Redesigning a two-helix binder for a DivIVA domain-containing protein

The target is a DivIVA domain-containing protein from Catellatospora, possibly one domain of it: MSPDFTVVLRGFDREEVDSLLAEFAEGRLSAEELTRVDLTVVLRGYDRVQVLEHLALLAATATAEPLAASRQQSFATVPFFAKGYDRAQVDALVARVAPVLAGGGGITADELERAAVDLARGGYDREQVDGWRAAVVRELRGRG
The starting binder is a 79-residue minibinder: SEEEEEESSEDAKLAILRKLAARLLPIIAALARVYRKLDEIDEDGDEDDEEEREELEEREEELRKEFRRILREIVKLPQ

Co-folded model of the target and the binder:
């Protein structure tokens, strides 16, 4: 979980950075609170550029996930007496894809193509989900 | 359909997110240059550049304020 920051002569306090990242990873700190943290510069602290780069990545990733999840929206469901793809599993898969489309890290095209989704009564229309998956796989592979 | 324009609105926010994140790159590069110059002054152990140090520290503060400002714009997008 912790990145390997370089220790330099003047850098951000290592305990402050470690605590900040741990609280964020554990969900006790919002992305907005992350933007307001004022880190102390000390002798033998973490490289300030590396820390700022990581904070930018965290903020962008945390912001992208809800926006991309709301984009997926329109899979039709099948009637309760028919089986489609499990809605929760599809929703989770869409959420995993969202940060990658926004430029962050996450699921690869190969992982998405191979992802297993169970069938469930009243689930999402299989053809629509398969179409979405294929389109996203093509997009991720085209980013080369 | 007009009812599905909400999807287009969220795509627009993702595009804005990408542009804001890209604006952070030159700020980070400028900060790296400022820090490198400050480190060089410290390594020389020469105090003849006190005015330059003050200018670099002022530059750093401006860059960090802009960095935080852009970061706040990013995190407000879903709202």
């Amino acid at each position: 979980m912790s990145p390997d920051f370089t220790v330099v002569l003047r850098g951000f306090d290592r305990e402050e950075v470690d605590s900040l990242l741990a609280e964020f990873a554990e969900g006790r700190l919002s992305a907005e609170e992350l933007t307001r943290v004022d880190l102390t510069v000390v002798l033998r602290g973490y490289d300030r550029v590396q820390v700022l780069e990581h904070l930018a990545l965290l903020a962008a990733t945390a912001t992208a996930e809800p926006l991309a999840a709301s984009r997926q929206q329109s899979f039709a469901t099948v009637p309760f007496f028919a089986k489609g793809y499990d809605r929760a599993q599809v929703d989770a898969l869409v959420a995993r894809v969202a940060p990658v489309l926004a430029g962050g890290g996450g699921i690869t095209a190969d992982e998405l193509e191979r992802a297993a989704v169970d069938l469930a009564r009243g689930g999402y229309d299989r053809e629509q989900v398969d179409g979405w998956r294929a389109a996203v796989v093509r997009e991720l592979r085209g980013r080369g | 359909s007009e009812e599905e324009e909400e999807e287009s609105s969220e795509d627009a926010k993702l595009a804005i997110l990408r542009k804001l994140a890209a604006r952070l790159l030159p700020i980070i590069a400028a900060l790296a240059r400022v820090y490198r110059k400050l480190d060089e002054i410290d390594e020389d152990g020469d105090e003849d550049d006190e005015e330059e140090r003050e200018e670099l520290e002022e530059r750093e503060e401006e860059l960090r304020k802009e960095f935080r400002r852009i970061l706040r714009e990013i995190v407000k997008l879903p709202q």
Nothing here was measured in a lab: the structures are computed, and each effect is a prediction model's judgment of the interface.

The first step made two mutations, L17->Y in the binder's first helix and R64->A in its second. Predicted affinity fell sharply, and the incumbent stayed as it was. L17 had nestled against the target's A60, T63 and A64, while R64 lay on target F12 and paired its charge with target D38. Neither new residue settled into a reliable predicted position. Tyrosine is bulkier than leucine and may not have fitted among those small residues, though the pair can't be separated.

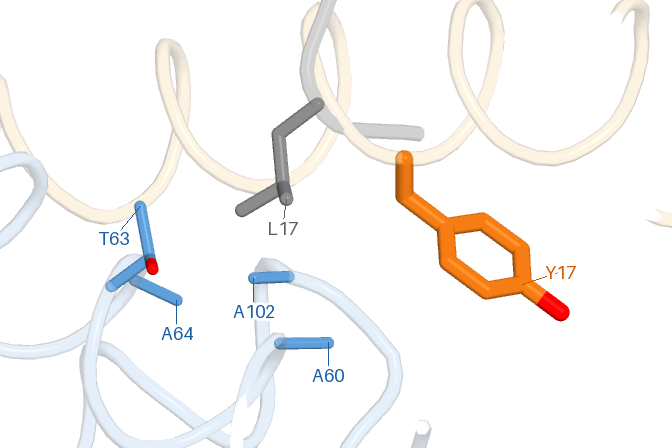
Close-up of L17->Y laid onto the earlier design's pose, with the old side chain gray, the new one orange, and target residues A60, T63 and A64 blue. Each close-up shows one of several predicted models, with close polar atoms joined by dashes; a bond that most other predictions lack is treated as absent in the text.

R72->N and I74->L, both in helix 2, came next. This was another large predicted loss, and neither mutation was kept. R72 had rested on the target's T35 and I74 on its T63; the model placed neither replacement with confidence. Asparagine is much shorter than arginine, so it probably covered T35 less well. The isoleucine-to-leucine change kept the greasy character, and its share of the loss is unknown.

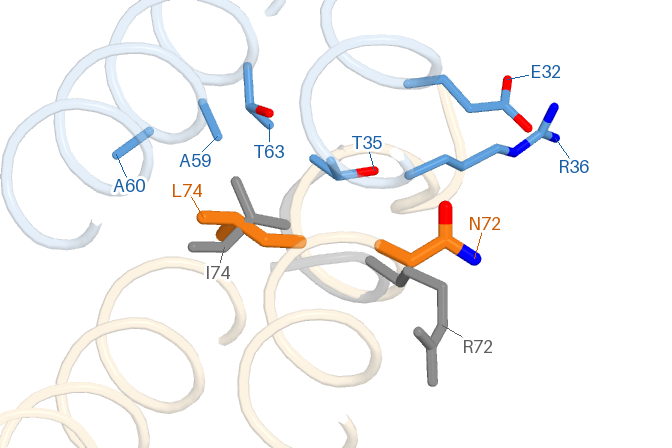
Close-up of R72->N and I74->L near target residues T35, A59 and T63.

The third step paired L14->I in helix 1 with D48->G near the start of helix 2. Predicted affinity fell, and the incumbent was retained. L14 had been in contact with target A64, L67 and R71, whereas D48 had no lasting contact to lose. The new pose was too uncertain to read. Isoleucine matches leucine in size but branches closer to the backbone, which may have suited this surface less.

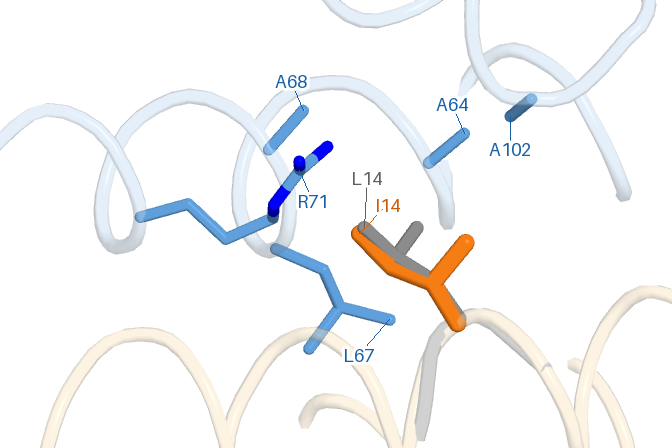
Close-up of L14->I laid onto the earlier design's pose, near target residues A64, L67 and R71.

With Y35->D in helix 1 and V75->F in helix 2, predicted affinity dropped steeply, so both were discarded. Y35 had lain across the target's R48 and V49, and V75 had sat against its A31, E32 and T35. No dependable contacts replaced these. Aspartate has no ring to cover V49, a likely part of the cost; phenylalanine's larger bulk may have added to it.

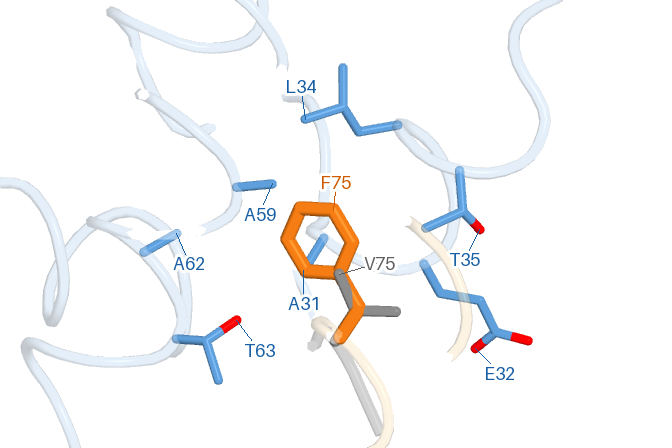
Close-up of V75->F near target residues A31, E32 and T35.

Step five tried L17->T together with I74->N. The predicted loss was again large, and the incumbent did not change. Both original side chains were greasy and both touched target T63, with L17 also reaching A60 and A64. The replacements are smaller or more polar, and neither found a trustworthy position. Less greasy cover over this patch is the probable reason, without saying which mutation mattered more.

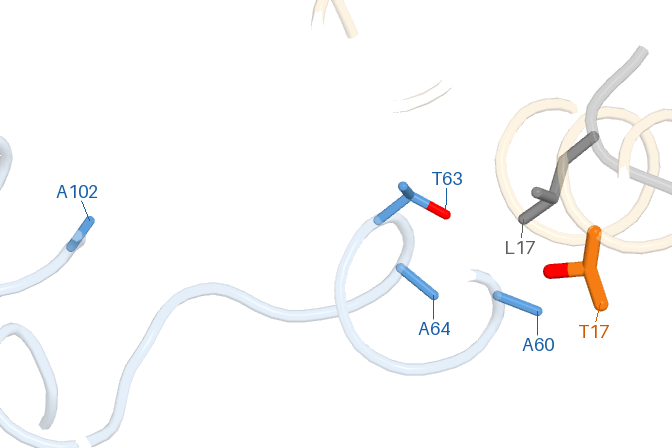
Close-up of L17->T near target residues A60, T63 and A64.

L17->I and Y35->F, both in helix 1, were gentler substitutions. Predicted affinity still fell, though less severely than in the step before, and neither was carried forward. Isoleucine preserved the greasy character facing target A60, T63 and A64, and phenylalanine preserved the ring facing R48 and V49. Neither was placed reliably. The changed branching at position 17 may have mattered, as may the hydroxyl lost at position 35; the contacts don't settle it.

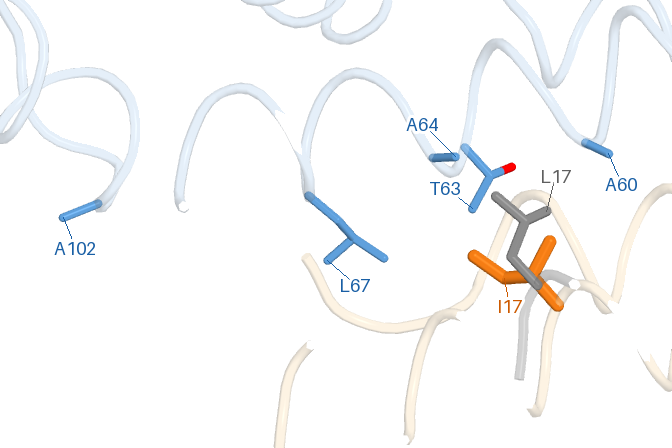
Close-up of L17->I near target residues A60, T63 and A64.

Next, D11->E was combined with L14->I, again in helix 1. Predicted affinity fell sharply, and the incumbent held. D11 had formed a salt bridge with target R71, beside which L14 also packed, along with A64 and L67. Glutamate keeps the negative charge but is longer. Neither residue's new position was dependable, so the size of this loss has no clear explanation.

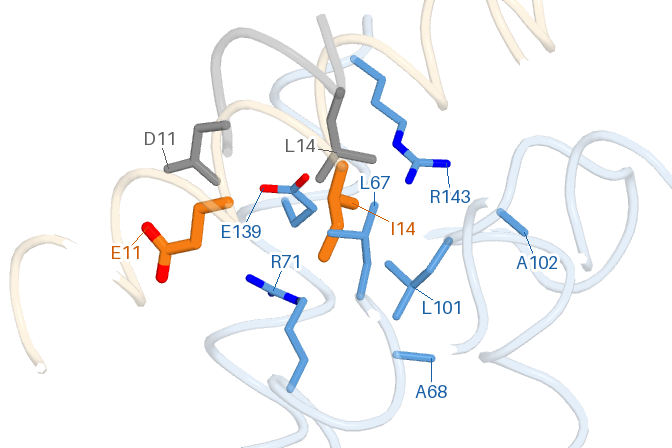
Close-up of D11->E and L14->I near target residues L67 and R71.

Step eight made R68->I in helix 2 and P78->W at that helix's far end. The result was a large predicted loss, and both were dropped. R68 had only brushed target T35, but P78 had fitted against T63 and L67. The new arrangement was not predicted with confidence. Tryptophan is far bigger than proline and was possibly too bulky for that spot.

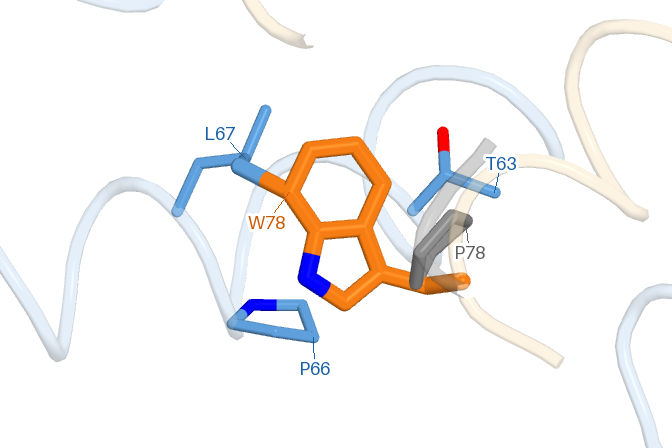
Close-up of P78->W near target residues T63, P66 and L67.

A21->Q in helix 1 and L71->M in helix 2 followed. Predicted affinity rose strongly, and the design carrying both became the incumbent. A21 had made no steady contact, while Q21 lay against target A60. L71 had covered T35 and A56; M71 kept those and added L55 and A59. Elsewhere, I74 gained A59 and L77 gained T63. Methionine's long, flexible, greasy chain plausibly covered more of this surface, but the two mutations were not tested apart.

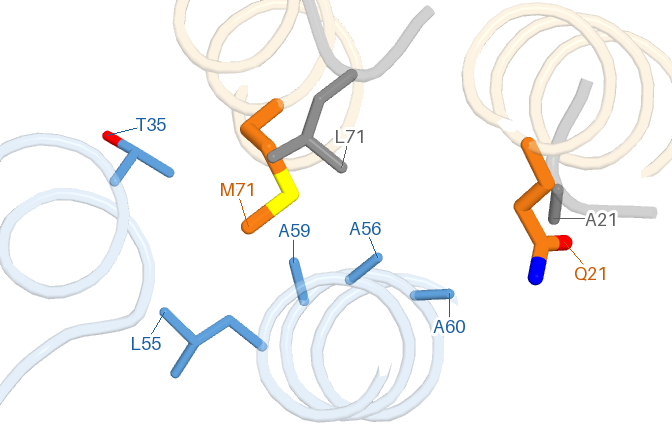
Close-up of A21->Q and L71->M near target residues T35, L55, A56, A59 and A60.

On that new background, L14->I was tried with Y35->L. Predicted affinity fell, leaving the incumbent in place. This time the contacts could be read: I14 kept target L67 but lost A64, and L35 kept R48 but lost V49. Leucine has no aromatic ring, which probably explains some of the thinner cover at position 35.

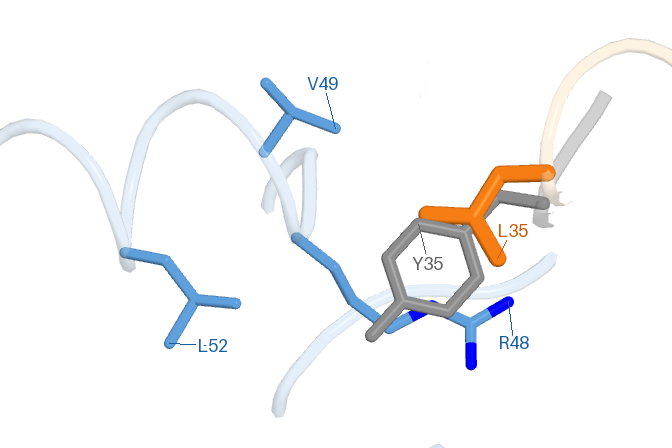
Close-up of Y35->L near target residues R48, V49 and L52.

E10->L, early in helix 1, was paired with Q79->E at the binder's last residue. Predicted affinity barely moved, and neither was adopted. E10 had rested on target S70 and R71; L10 stayed on R71 and exchanged S70 for L67. Position 79 had no steady contact before or after. A greasy contact seems to have stood in for a polar one, with no net advantage.

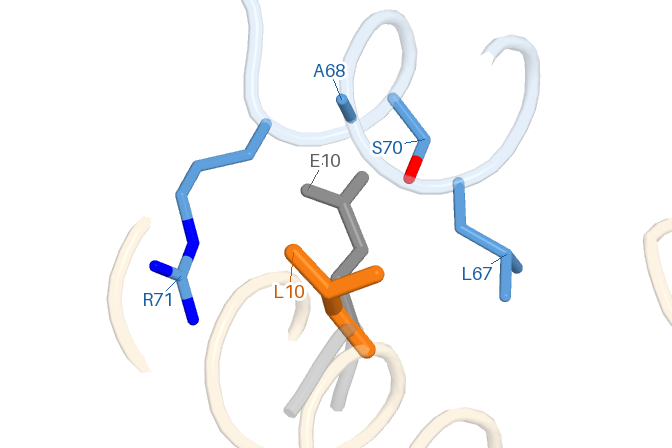
Close-up of E10->L near target residues L67, S70 and R71.

The twelfth step put R64->M and P78->A into helix 2. Predicted affinity rose, and both mutations entered the incumbent. R64 had been lying on target F12; M64 moved to L52, a natural greasy partner for methionine. A78 kept T63 but gave up L67, and L77 lost T63. Meanwhile R68, itself unchanged, formed a salt bridge with target D38. The gain belongs to the pair, since neither was tried alone.

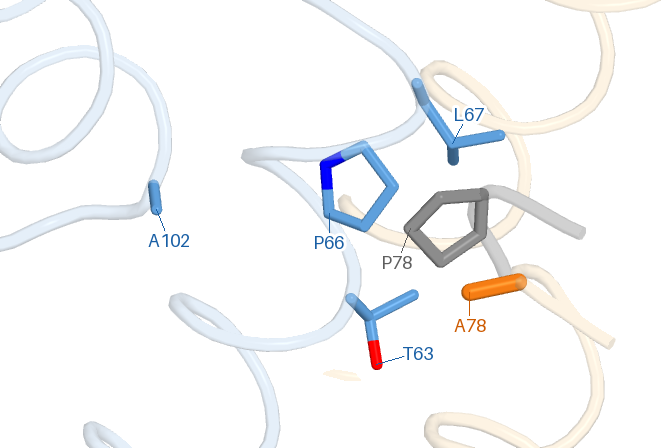
Close-up of P78->A near target residues T63, P66 and L67.

L24->S in helix 1 and I74->N in helix 2 were tested next. Predicted affinity fell, and the incumbent was unchanged. S24 grazed target A56 just as L24 had. At position 74, the hydrogen bond from the binder's backbone to T63 survived, but the side chain no longer covered A59 and T63. Polar asparagine is a poor match for that greasy patch, a likely contributor. The whole binder also shifted, losing D11's salt bridge with R71 while I16 and L20 picked up new contacts, so the blame is shared.

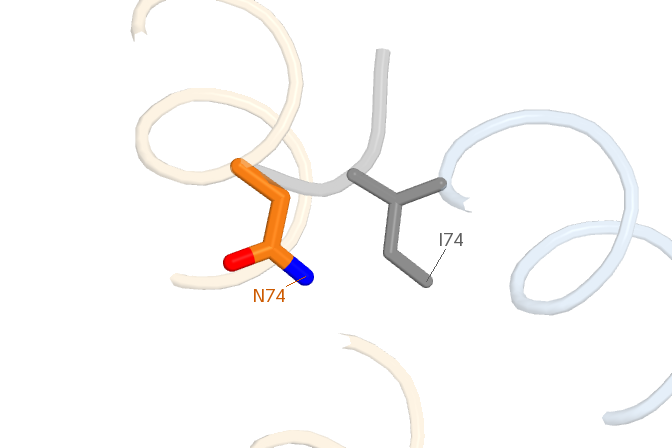
Close-up of I74->N with the old binder laid onto the new pose, where no target residue is close enough to be drawn.

Step fourteen changed E3->R near the start of helix 1 and D39->L near its end. Predicted affinity stayed about level, and the incumbent was kept. E3 had grazed target Q73 and S74, and R3 grazed S74 and Q128. D39's faint touch on R10 became an equally faint one on L9. Even reversing a charge would be expected to matter little where contact is so slight.

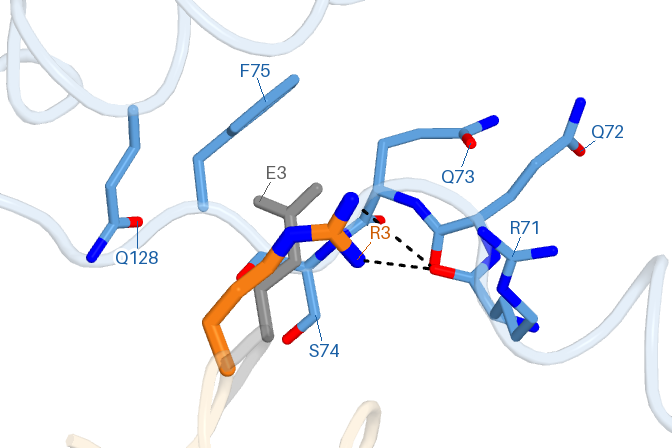
Close-up of E3->R with the old binder laid onto the new pose, near target residues Q73, S74 and Q128.

E3->M was then joined with R68->W in helix 2. Predicted affinity rose, and the design with both became the incumbent. M3 lost even the faint contact with Q73 and S74. R68 gave up its salt bridge with target D38, but W68 lay against T35 and V37, and A32 in helix 1 gained V49. The broad aromatic surface of tryptophan probably made up for the lost charge pair, though E3->M came with it.

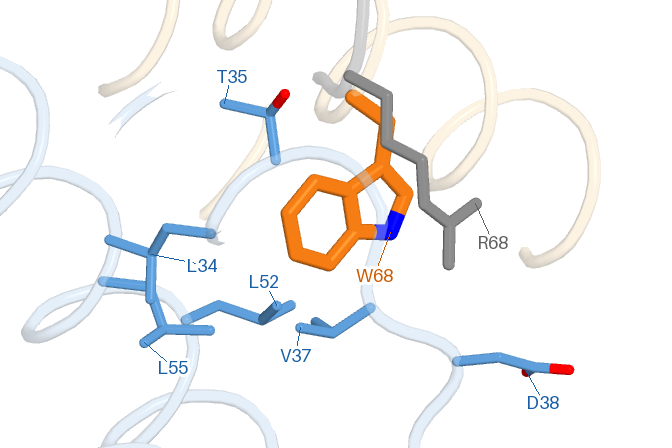
Close-up of R68->W near target residues T35, V37 and D38.

E7->P and D11->E, both early in helix 1, left predicted affinity about where it was, and neither was taken up. Position 7 made no steady contact in either form. E11 preserved both the packing and the salt bridge with target R71, as expected from an unchanged charge. L17 lost its contact with T63, apparently at little cost.

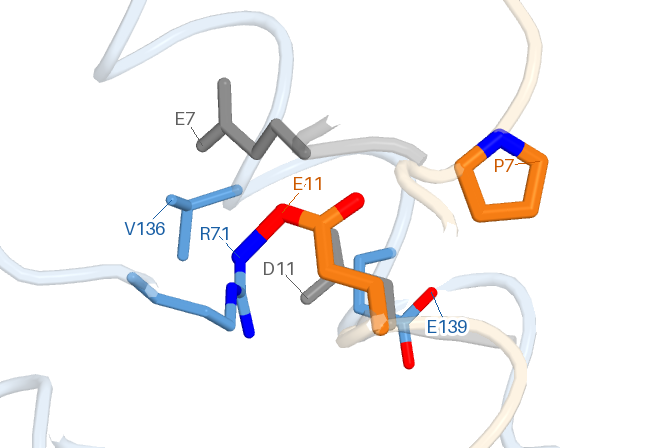
Close-up of D11->E and E7->P with the old binder laid onto the new pose, near target residues R71, V136 and E139.

E7->M was next combined with R72->H. Predicted affinity was again nearly unchanged, and the incumbent stood. M7 touched nothing steadily. R72 had lain on target T35 with its positive charge near that of R36; H72 stayed on T35, added R36, and its side chain hydrogen-bonded to T35's backbone. L17's contact with T63 was lost. The easing of like charges may have been offset by that loss.

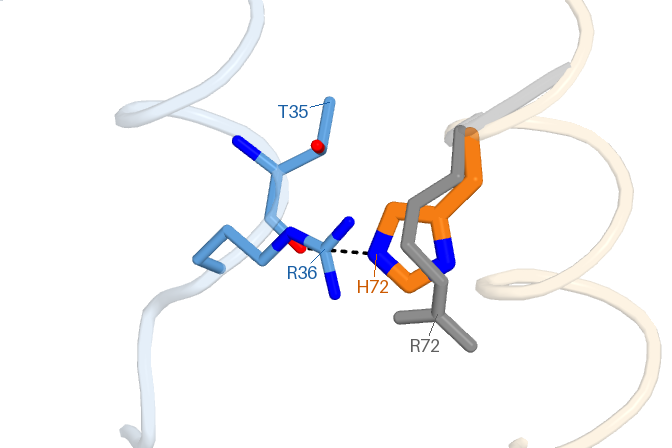
Close-up of R72->H with the old binder laid onto the new pose, near target residues T35 and R36.

E7->Q and E10->Q made no clear difference to predicted affinity, and the incumbent was not replaced. Q7 only grazed target R71. Q10 kept its place on S70 and R71 and added a hydrogen bond to S70, while L17 once more let go of T63. Glutamine is about as long as glutamate, which fits the preserved contacts.

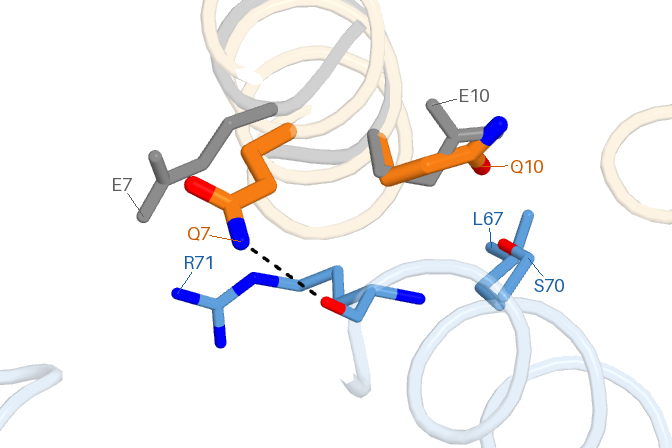
Close-up of E10->Q and E7->Q with the old binder laid onto the new pose, near target residues L67, S70 and R71.

The nineteenth step made E7->D and L31->R in helix 1. Predicted affinity fell steeply, and the incumbent remained. E7 had no steady contact, whereas L31 lightly touched target V49 and L52. Neither new residue was placed with confidence. A charged arginine is a poor match for those greasy neighbors, so it is the likelier culprit, though it was not tested alone.

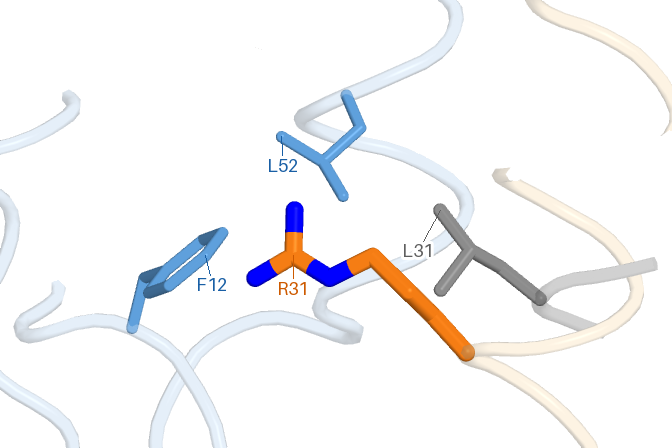
Close-up of L31->R near target residues F12 and L52.

The best design overall was therefore the one from step fifteen, carrying E3->M, A21->Q, R64->M, R68->W, L71->M and P78->A, with a predicted affinity far above the start: SEMEEEESSEDAKLAILRKLQARLLPIIAALARVYRKLDEIDEDGDEDDEEEREELEEREEELMKEFWRIMREIVKLAQ

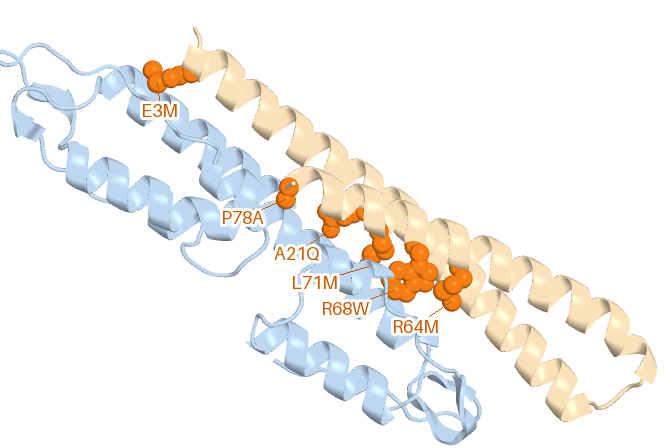
The whole final complex, with the target pale blue, the binder pale orange, and the side chains that differ from the start as orange spheres.

What the predictions favor is a mostly greasy helix pair along the target's A56, A59, A60, T63, A64 and L67. On the binder's helix 1, leucine is the safest choice at 14 and 17: every replacement tried there came with a loss, though always beside another mutation. Tyrosine at 35 also looks worth keeping against R48 and V49, and L31 should probably stay greasy.

On helix 2, the favored set is methionine at 64 and 71, tryptophan at 68, isoleucine at 74, valine at 75 and a small residue at 78. Asparagine at 74 and tryptophan at 78 are best avoided. Position 72 seems to accept arginine or histidine over T35, but the shorter asparagine came with a large loss.

Charge appears useful mainly at the edges. A negative residue at 11 can pair with target R71, and D42 pairs with R10, although D42 was never varied. Positions 7 and 10 tolerated several changes and offer little to gain. Because mutations always came in pairs, single changes at 21, 64, 68, 71 and 78 would be the most informative next test.